Reading side-chain swaps in a nanobody against an Xcc1710-like protein

The target is an Xcc1710-like domain-containing protein from Maricaulaceae, and the sequence used may be just one domain of it. The site combines a helical surface with neighbouring strands and loops. The binder is a 112-residue nanobody. All structures and binding outcomes here are computed, and none is measured.

Target sequence: MPPRAPAYQVPPIDAFGDGGFRIGGVRHEGAIALVDGAVRAWPVGEDPKALAVSDFETFLNPDDKPDVVVLGLGAKVVHPPAAVRQAFLDAGVGLEALDTPAACRVYNILAGEARRVWAALIAV

Starting nanobody: EVQLVESGGGLVQAGGSLRLSCVASGIISNLEGMAWYRQPPGNERDWVATIFRDFIGYADSVKGRFTVSRDNAKNTLYLQMNSLEPEDTATYYCWDILEDIWGQGTLVTVSS

In silico complex, binder last:
């Protein structure tokens, strides 16, 4: 029986809630960024309306950018500030702005398809 | 409140075709993020296909044989399955990724 080709995957988001996330079995408190599967603290507050373009510099680097960022904006669906949407449009990076629970599910399905998908997630 | 109902399963000979339907009801659904999974007898649930906005993806085992599509006017997701093999035997489920809702499944049996 020929071996199956290796599946290249980033660690999925295993759980969320209580102000944090579990990724690859490891607990992370507060908001996080996922950059090619690496978990980083994302030093933003809980109010998605206070997000600024400067909070997204990692995701909008013209020398190293993903195809799409999945943005989790807390417990309820809200819109990110218009300046943030415009910055993503100008950079040619897709932006999927969702409530954080939906963002986690979308991240897992898109990242499992070997797309270059990063995430920025406010904790719930 | 939101319900997904799969249909179109049945017994088919190897090499045959089936089209599965997944009808969404109970809310205004745009079917923006939907997937098909299947559970072969005695096994775990395996990914088959995803449609999310403009993105469409397929598992390697079904590429070229299966096609996912949606008809938003009918609130229906489809899976066209051609060139069926006995290994395609499974209960097929649709999943609304954004709402995290699964259907109850429809059984496909492919006989040799």
């Amino acid at each position: 029986m020929p071996p199956r080709a290796p599946a290249y995957q980033v660690p999925p988001i295993d759980a969320f809630g209580d102000g944090g996330f579990r990724i690859g079995g490891v607990r992370h408190e507060g908001a996080i960024a996922l950059v090619d599967g690496a978990v980083r603290a994302w030093p933003v507050g809980e109010d998605p309306k206070a997000l600024a373009v400067s909070d997204f510099e990692t995701f909008l680097n013209p020398d190293d950018k993903p195809d799409v960022v999945v943005l989790g904006l807390g417990a309820k669906v809200v819109h990110p500030p218009a300046a943030v949407r415009q910055a993503f449009l100008d950079a040619g990076v897709g932006l999927e702005a969702l409530d954080t629970p939906a963002a986690c599910r979308v991240y897992n399905i898109l990242a499992g398809e070997a797309r270059r998908v990063w995430a920025a997630l406010i904790a719930v | 409140e939101v319900q997904l109902v799969e249909s179109g399963g049945g017994l088919v000979q190897a090499g045959g075709s089936l089209r599965l339907s997944c009808v969404a009801s109970g809310i205004i659904s745009n079917l923006e993020g939907m997937a098909w999974y299947r559970q072969p007898p005695g096994n775990e649930r395996d990914w088959v296909a995803t449609i999310f906005r403009d993105f469409i993806g397929y598992a390697d085992s079904v590429k070229g044989r299966f096609t996912v599509s949606r008809d938003n006017a009918k609130n229906t997701l489809y899976l066209q399955m051609n060139s069926l093999e006995p290994e395609d035997t499974a209960t097929y489920y649709c999943w609304d990724i954004l709402e995290d809702i699964w259907g109850q499944g429809t059984l496909v049996t492919v006989s040799s």

Numbering runs sequentially along each chain, without an antibody numbering scheme. The target offers helical Ala102, Arg105, Val106, Ile109 and Leu110, strand residues Val68, Gly94, Glu96, Ala97 and Leu98, and loop residues Glu113 and Arg115. At the start, the binder's CDR2 loop meets target Glu96, Val106, Ile109, Leu110 and Arg115, while its CDR3 meets target Leu98, Arg105 and Ile109. Each trial makes swaps in the working design, the best nanobody so far, and is judged against it.

1. What does p.Arg53Lys/p.Leu98Ile do to the starting nanobody? The pair is predicted to be tolerated, with about the same result, and the working design stays. In CDR2, Lys53 keeps arginine's salt bridge and packing with target Glu96. In CDR3, Ile98 still lies against the target's Leu98 and keeps a backbone hydrogen bond to its Arg105. Conserved charge and hydrophobicity probably explain the tie.

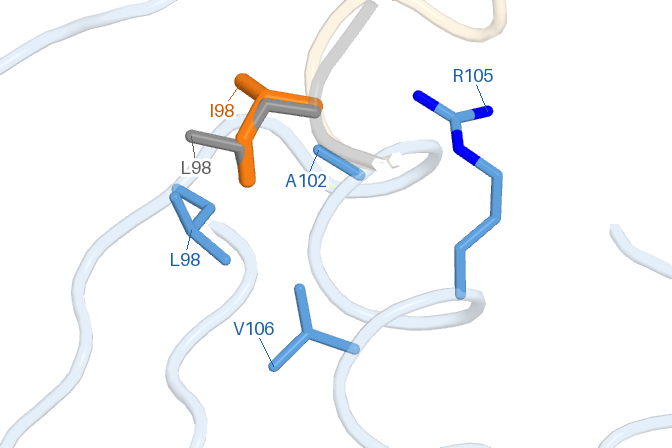
The p.Leu98Ile swap near target Leu98, Ala102, Arg105 and Val106, with the old side chain gray, the new one orange and target residues blue. Each close-up shows one of several predicted models, with close polar atoms joined by dashes; the discussion ignores those that don't recur across predictions.

2. How does p.Asp54Lys/p.Glu99Arg compare? Predicted affinity rises sharply, and both swaps enter the working design. Binder position 54 has no steady contact before or after, and position 99 only grazes target Arg105 in either form. Elsewhere, binder Phe55 reaches target Val68 and Ile56 gains a backbone hydrogen bond to target Arg115, while binder Ile97 leaves target Ile109. Replacing two acids with bases may matter at longer range, but the swapped residues' contacts do not explain the gain.

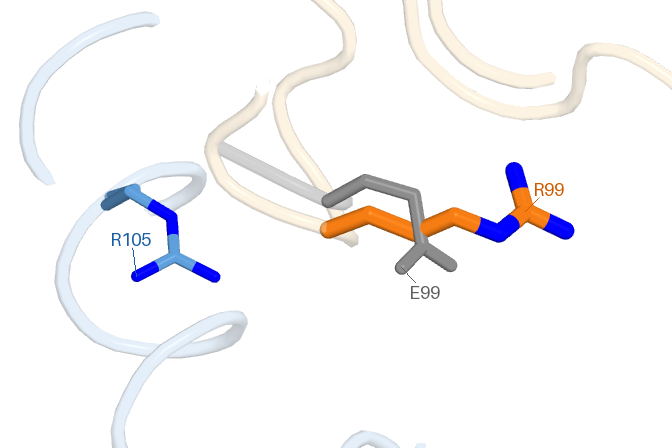
The p.Glu99Arg swap beside target Arg105.

3. What follows from p.Arg53Tyr/p.Phe55His/p.Leu98Tyr? It is predicted to impair binding severely and is dropped. The complex cannot be placed reliably, so only the old contacts offer clues. Tyrosine cannot reproduce binder Arg53's salt bridge to target Glu96, histidine is more polar than the Phe55 that covered target Val68, Leu110 and Arg115, and Tyr98 adds bulk where leucine met target Leu98. Any of these could contribute.

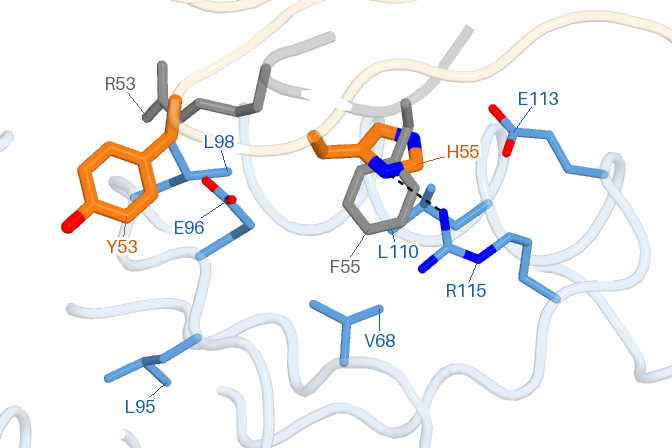
The p.Phe55His and p.Arg53Tyr swaps among target Val68, Glu96, Leu110 and Arg115.

4. Where does p.Phe55Tyr/p.Arg99Leu lead? It is predicted to improve binding and becomes the working design. Binder Tyr55 keeps the ring's contacts and adds packing and a hydrogen bond with target Glu96, a natural partner for a hydroxyl. Leu99, like arginine, only brushes target Arg105. Binder Phe52 and Leu98 gain packing on target Leu98 and Ala102 respectively, and Arg53 trades packing on target Glu96 for a hydrogen bond to the target's Ala97 backbone. Hydrogen bonds from binder Thr50 to target Glu113 and binder Ile56 to target Arg115 disappear. The hydroxyl is a plausible contributor, though it is not tested alone.

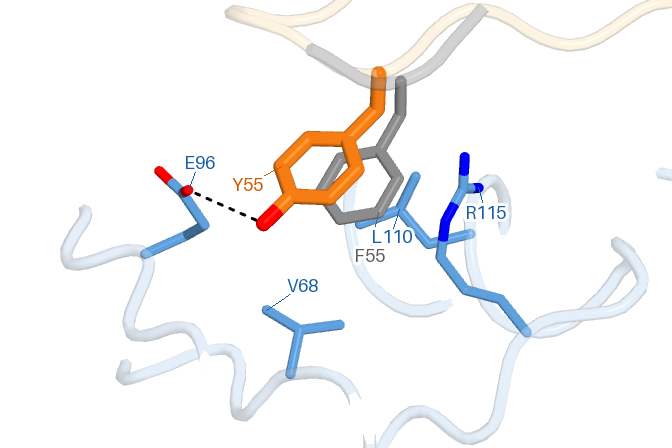
The p.Phe55Tyr swap with target Val68, Glu96, Leu110 and Arg115.

5. What happens with p.Phe52Ile/p.Arg53Lys/p.Gly57His in CDR2? Predicted affinity falls steeply, so the working design stands. No trustworthy arrangement emerges. Binder Phe52 had spanned target Glu96, Leu98, Val106 and Leu110, a broad patch that isoleucine may cover poorly. Histidine adds bulk where Gly57 just skimmed target Glu113. Lys53 was tolerated in trial 1, which shifts suspicion toward the other swaps, although its surroundings have since changed.

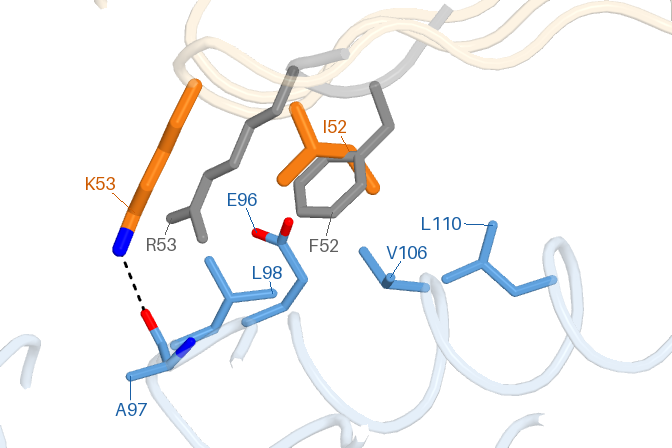
The p.Phe52Ile and p.Arg53Lys swaps facing target Glu96, Ala97, Leu98, Val106 and Leu110.

6. How does p.Thr50Tyr/p.Tyr55His fare? It is about level by the score and is not adopted. Binder Tyr50 extends threonine's contact with target Ile109 to Leu110 and Glu113, hydrogen bonding to the latter. Binder His55 hydrogen bonds to target Glu96 and Arg115 but gives up packing on Val68 and Glu96. The binder's framework Trp47 also loses target Glu113. Gains and losses may cancel.

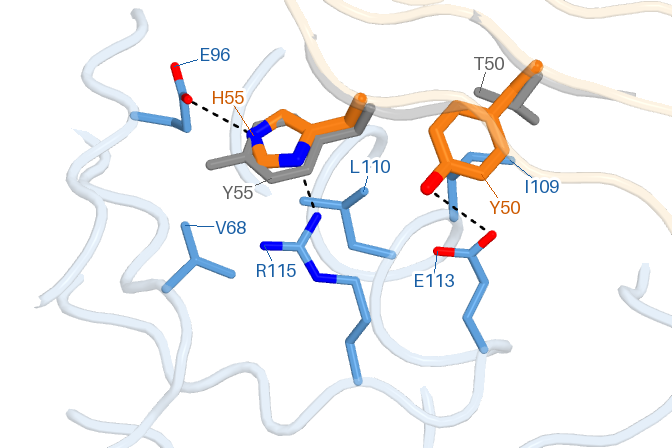
The p.Tyr55His and p.Thr50Tyr swaps near target Val68, Glu96, Ile109, Glu113 and Arg115.

7. What comes of p.Phe52Ile/p.Tyr55Arg/p.Ile56Pro? The trio is predicted to be very damaging and is set aside. Its binding position is uncertain. Both CDR2 rings that covered the target's hydrophobic surface are gone, Arg55 brings positive charge toward target Arg115, and proline constrains the backbone where Ile56 lightly touched that residue. Ile52 recurs from trial 5, again without being isolated.

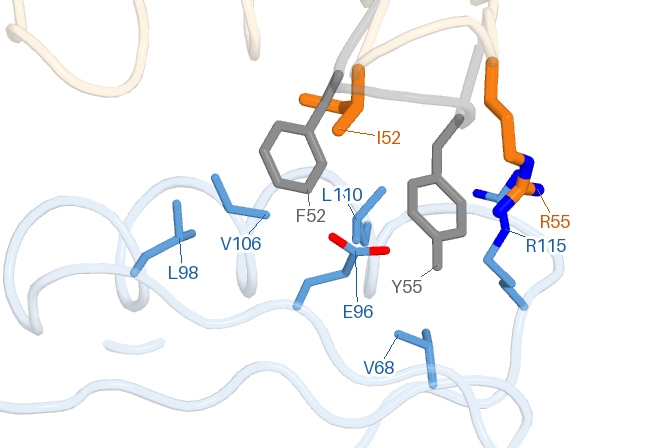
The p.Tyr55Arg and p.Phe52Ile swaps, laid onto the earlier design's pose, by target Val68, Glu96, Val106 and Arg115.

8. What is the effect of p.Thr50Leu/p.Ile97Val/p.Leu98Val? The result is superior by the score, and all three swaps are carried forward. Binder Leu50 packs against target Leu110 as well as Ile109. Binder Val97 adds target Ile109 to its contacts with Arg105 and Val106, while binder Val98 keeps target Ala102 but releases target Leu98. Both valines retain backbone hydrogen bonds to target Arg105. Binder Trp47 gains target Ile109, as Phe52 and Tyr55 let go of target Leu110. A closer hydrophobic fit along the helix is a reasonable inference for the group.

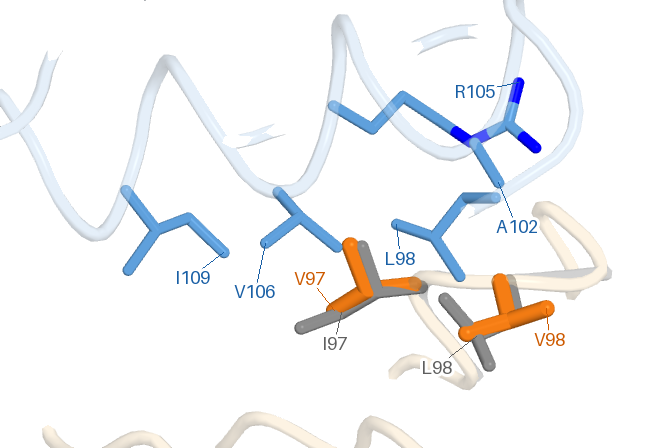
The p.Ile97Val and p.Leu98Val swaps along target Leu98, Ala102, Arg105, Val106 and Ile109.

9. What does p.Glu32Phe/p.Gly57Asn bring? It is far inferior by the score and is discarded. In CDR1, Phe32 loses glutamate's faint contact with target Leu98. Binder Asn57 packs on target Glu113 and hydrogen bonds to Arg115, and binder Arg53 and Tyr55 regain packing on target Glu96 and Leu110 respectively. However, binder Trp47 loses target Glu113, Phe52 loses target Leu98, and Arg53 loses its bond to target Ala97. The new contacts may come at the cost of how CDR2 sits.

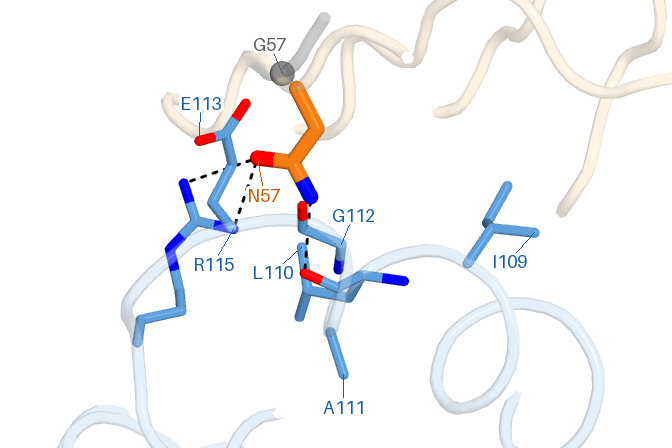
The p.Gly57Asn swap near target Ile109, Leu110, Glu113 and Arg115.

10. How does the design respond to p.Glu32Val/p.Tyr58Asn? Predicted affinity falls, and neither swap is kept. Binder Glu32 and Tyr58 had only fringe contacts, with target Leu98 and Glu113 respectively, and their replacements have no steady ones. Such small changes do not explain the decline; these residues might help shape the loops.

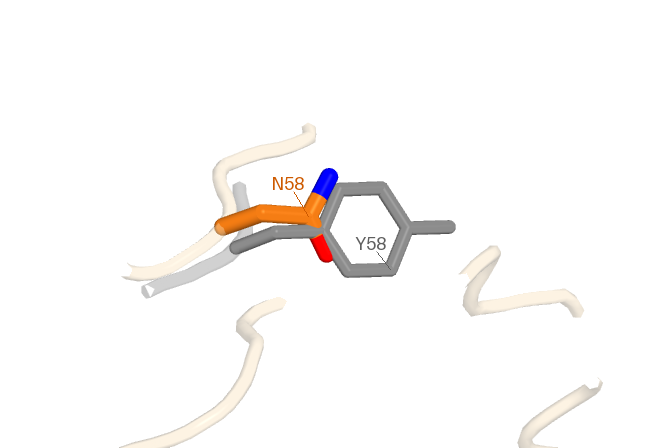
The p.Tyr58Asn swap, with no target residue close enough to be drawn.

11. What about p.Arg53Glu/p.Tyr55Trp/p.Leu99Gln? It is predicted to impair binding greatly, leaving the working design in place. Binder Glu53 puts negative charge beside target Glu96, replacing a salt bridge, the bond to target Ala97 and packing on target Leu98. Binder Trp55 keeps target Val68 and reaches Arg115 but loses Glu96, while Gln99 remains marginal to target Arg105. Charge repulsion is the most obvious suspect.

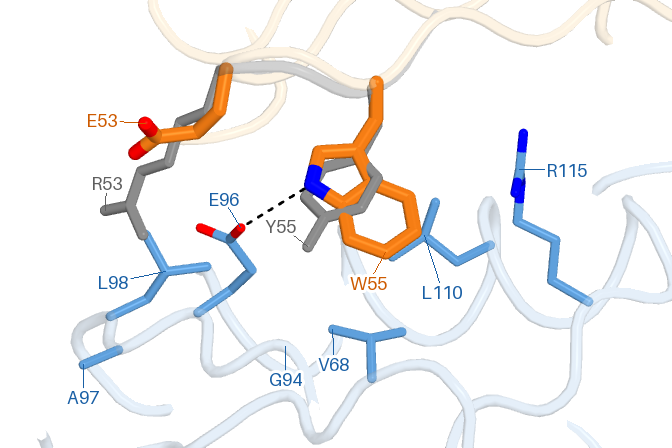
The p.Tyr55Trp and p.Arg53Glu swaps around target Val68, Glu96, Ala97 and Arg115.

12. What results from p.Leu50Gln/p.Tyr55Ala? A large drop in affinity is predicted, and the pair is rejected. The model finds no dependable placement. Glutamine puts a polar amide where binder Leu50 met target Ile109 and Leu110, and alanine has neither the ring nor the hydroxyl with which Tyr55 engaged target Val68 and Glu96. Two patches probably suffer together.

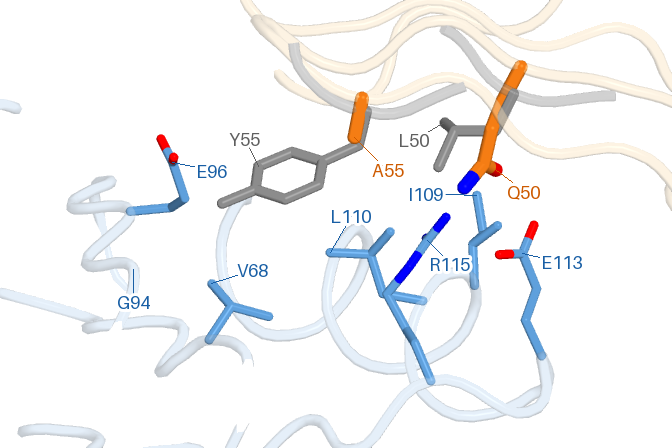
The p.Tyr55Ala and p.Leu50Gln swaps, laid onto the earlier design's pose, near target Val68, Glu96, Ile109 and Leu110.

13. How does p.Tyr55Ala/p.Trp95Asn/p.Val98Phe turn out? It is predicted to be strongly damaging and goes no further. The nanobody docks differently, with Ala55 now just grazing target Ile109, Leu110 and Glu113. In CDR3, Asn95 has no steady partner where tryptophan covered target Arg105 and Ile109. Binder Phe98 meets target Leu98 but lacks valine's contact with Ala102 and backbone bond to Arg105. Altering both loops seems to undo the original fit.

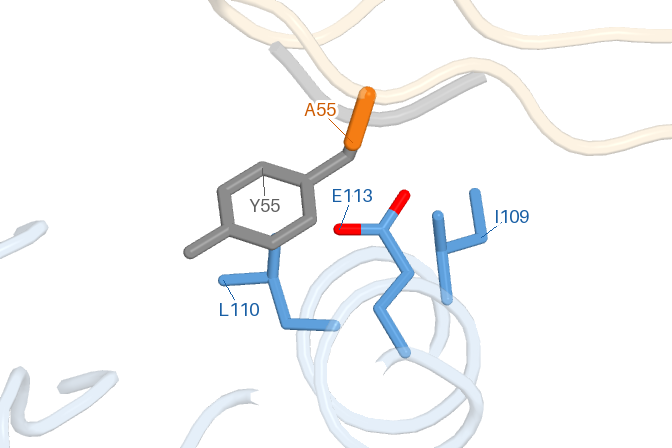
The p.Tyr55Ala swap, with the old binder laid onto the new pose, near target Ile109, Leu110 and Glu113.

14. What does p.Trp95Phe/p.Val98Asp/p.Asp100Glu do in CDR3? Predicted affinity falls a long way, and the working design is unchanged. The new contacts cannot be read with confidence. All three original residues engaged target Arg105, including binder Asp100 through a salt bridge. Phe95 offers a smaller ring, Glu100 extends the acid's reach, and Asp98 puts charge against nonpolar target Ala102. Their shares of the loss are unknown.

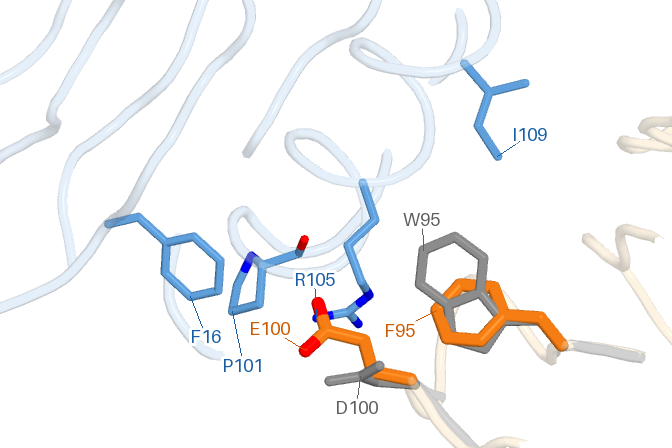
The p.Asp100Glu and p.Trp95Phe swaps, laid onto the earlier design's pose, by target Phe16, Pro101, Arg105 and Ile109.

15. How does p.Arg53Asn/p.Tyr55Trp perform? It is much inferior by the score and is not retained. Binder Asn53 packs on and hydrogen bonds to target Glu96, but loses the salt bridge and the contacts with target Ala97 and Leu98. Binder Trp55 keeps tyrosine's contacts and adds target Leu110 and Arg115, and binder Asp46 gains a salt bridge to target Arg4. These additions apparently cannot replace the arginine, although Trp55, also present in trial 11, may itself cost something.

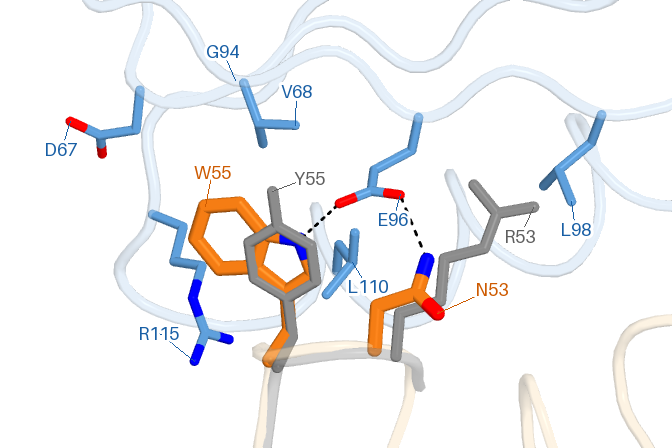
The p.Tyr55Trp and p.Arg53Asn swaps among target Val68, Glu96, Leu98, Leu110 and Arg115.

16. Where does p.Ile56Thr/p.Tyr58Leu/p.Asp100Tyr leave the design? It is predicted to impair binding heavily and is passed over. No convincing complex forms in the model. Binder Ile56 and Tyr58 had only skimmed target Arg115 and Glu113, whereas Asp100 packed against target Arg105 and paired with its charge. Neutral tyrosine cannot form that salt bridge, a likely cost, though the CDR2 swaps may contribute.

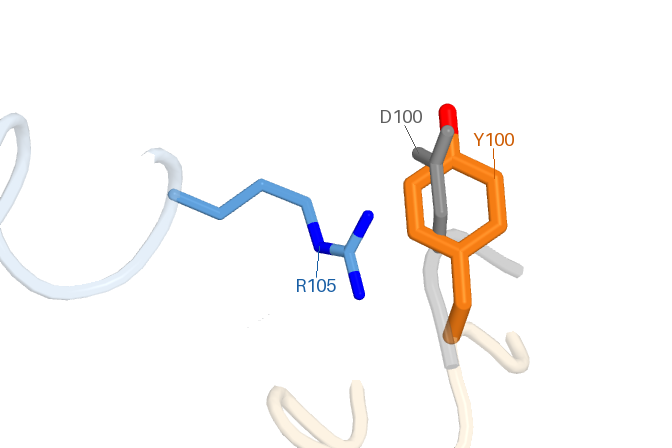
The p.Asp100Tyr swap beside target Arg105.

17. What is the outcome of p.Phe52Arg/p.Gly57Arg/p.Val97Glu? The set is predicted to be severely damaging, and the working design holds. The nanobody's placement is unresolved. Charges replace binder Phe52 and Val97, which between them covered target Leu98, Val106 and Ile109, and a long arginine replaces Gly57 near target Glu113. Burying charge on this hydrophobic surface is probably costly, even with opposite charges nearby.

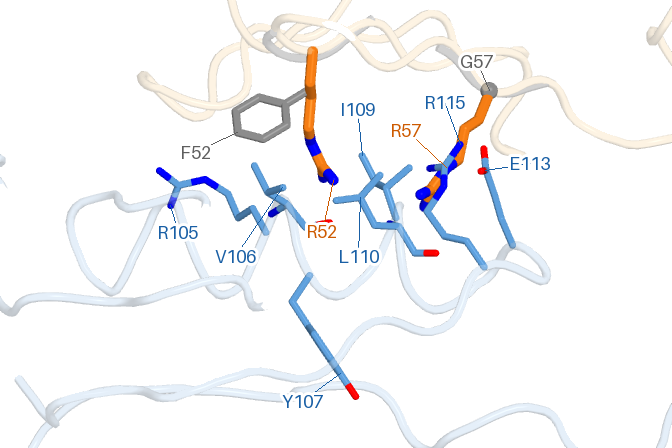
The p.Phe52Arg and p.Gly57Arg swaps, laid onto the earlier design's pose, near target Val106, Ile109, Leu110 and Glu113.

The best design overall comes from trial 8 and differs from the start by p.Thr50Leu/p.Asp54Lys/p.Phe55Tyr/p.Ile97Val/p.Leu98Val/p.Glu99Leu. It is far superior by the score, and its interface is predicted with confidence.

Final nanobody: EVQLVESGGGLVQAGGSLRLSCVASGIISNLEGMAWYRQPPGNERDWVALIFRKYIGYADSVKGRFTVSRDNAKNTLYLQMNSLEPEDTATYYCWDVVLDIWGQGTLVTVSS

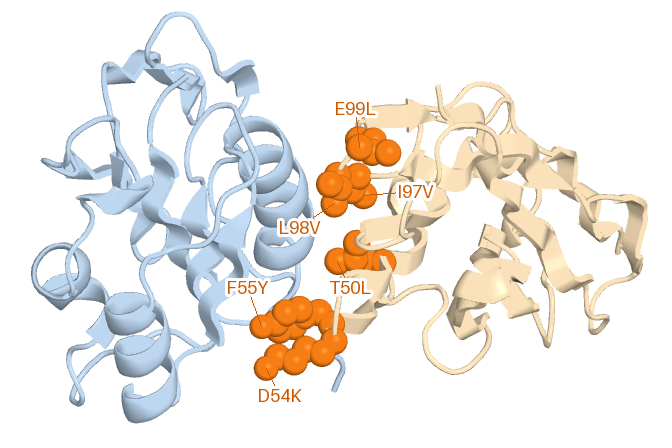
The whole final complex, with the target pale blue, the binder pale orange and side chains that differ from the start as orange spheres.

For this target, the predictions favor hydrophobic cover between two charge pairs, although every trial combines swaps and individual roles remain inferences. One pair joins binder Arg53 to target Glu96, with lysine tolerated in one setting. The other joins binder Asp100 to target Arg105, which also takes backbone hydrogen bonds from binder positions 97 and 98. Compact hydrophobic residues suit those two positions. Binder Trp47, Leu50 and Trp95 cover target Ile109, Phe52 spans target Leu98 and Val106, and Tyr55 serves target Val68 with its ring and Glu96 with its hydroxyl.

The predictions also favor leaving the binder's Glu32 and Gly57 alone, and avoiding acids at its positions 54 and 99, for reasons the contacts leave unclear. They weigh against losing the positive charge at binder position 53, stripping the rings from 52, 55 or 95, and putting charged side chains on the target's hydrophobic patch.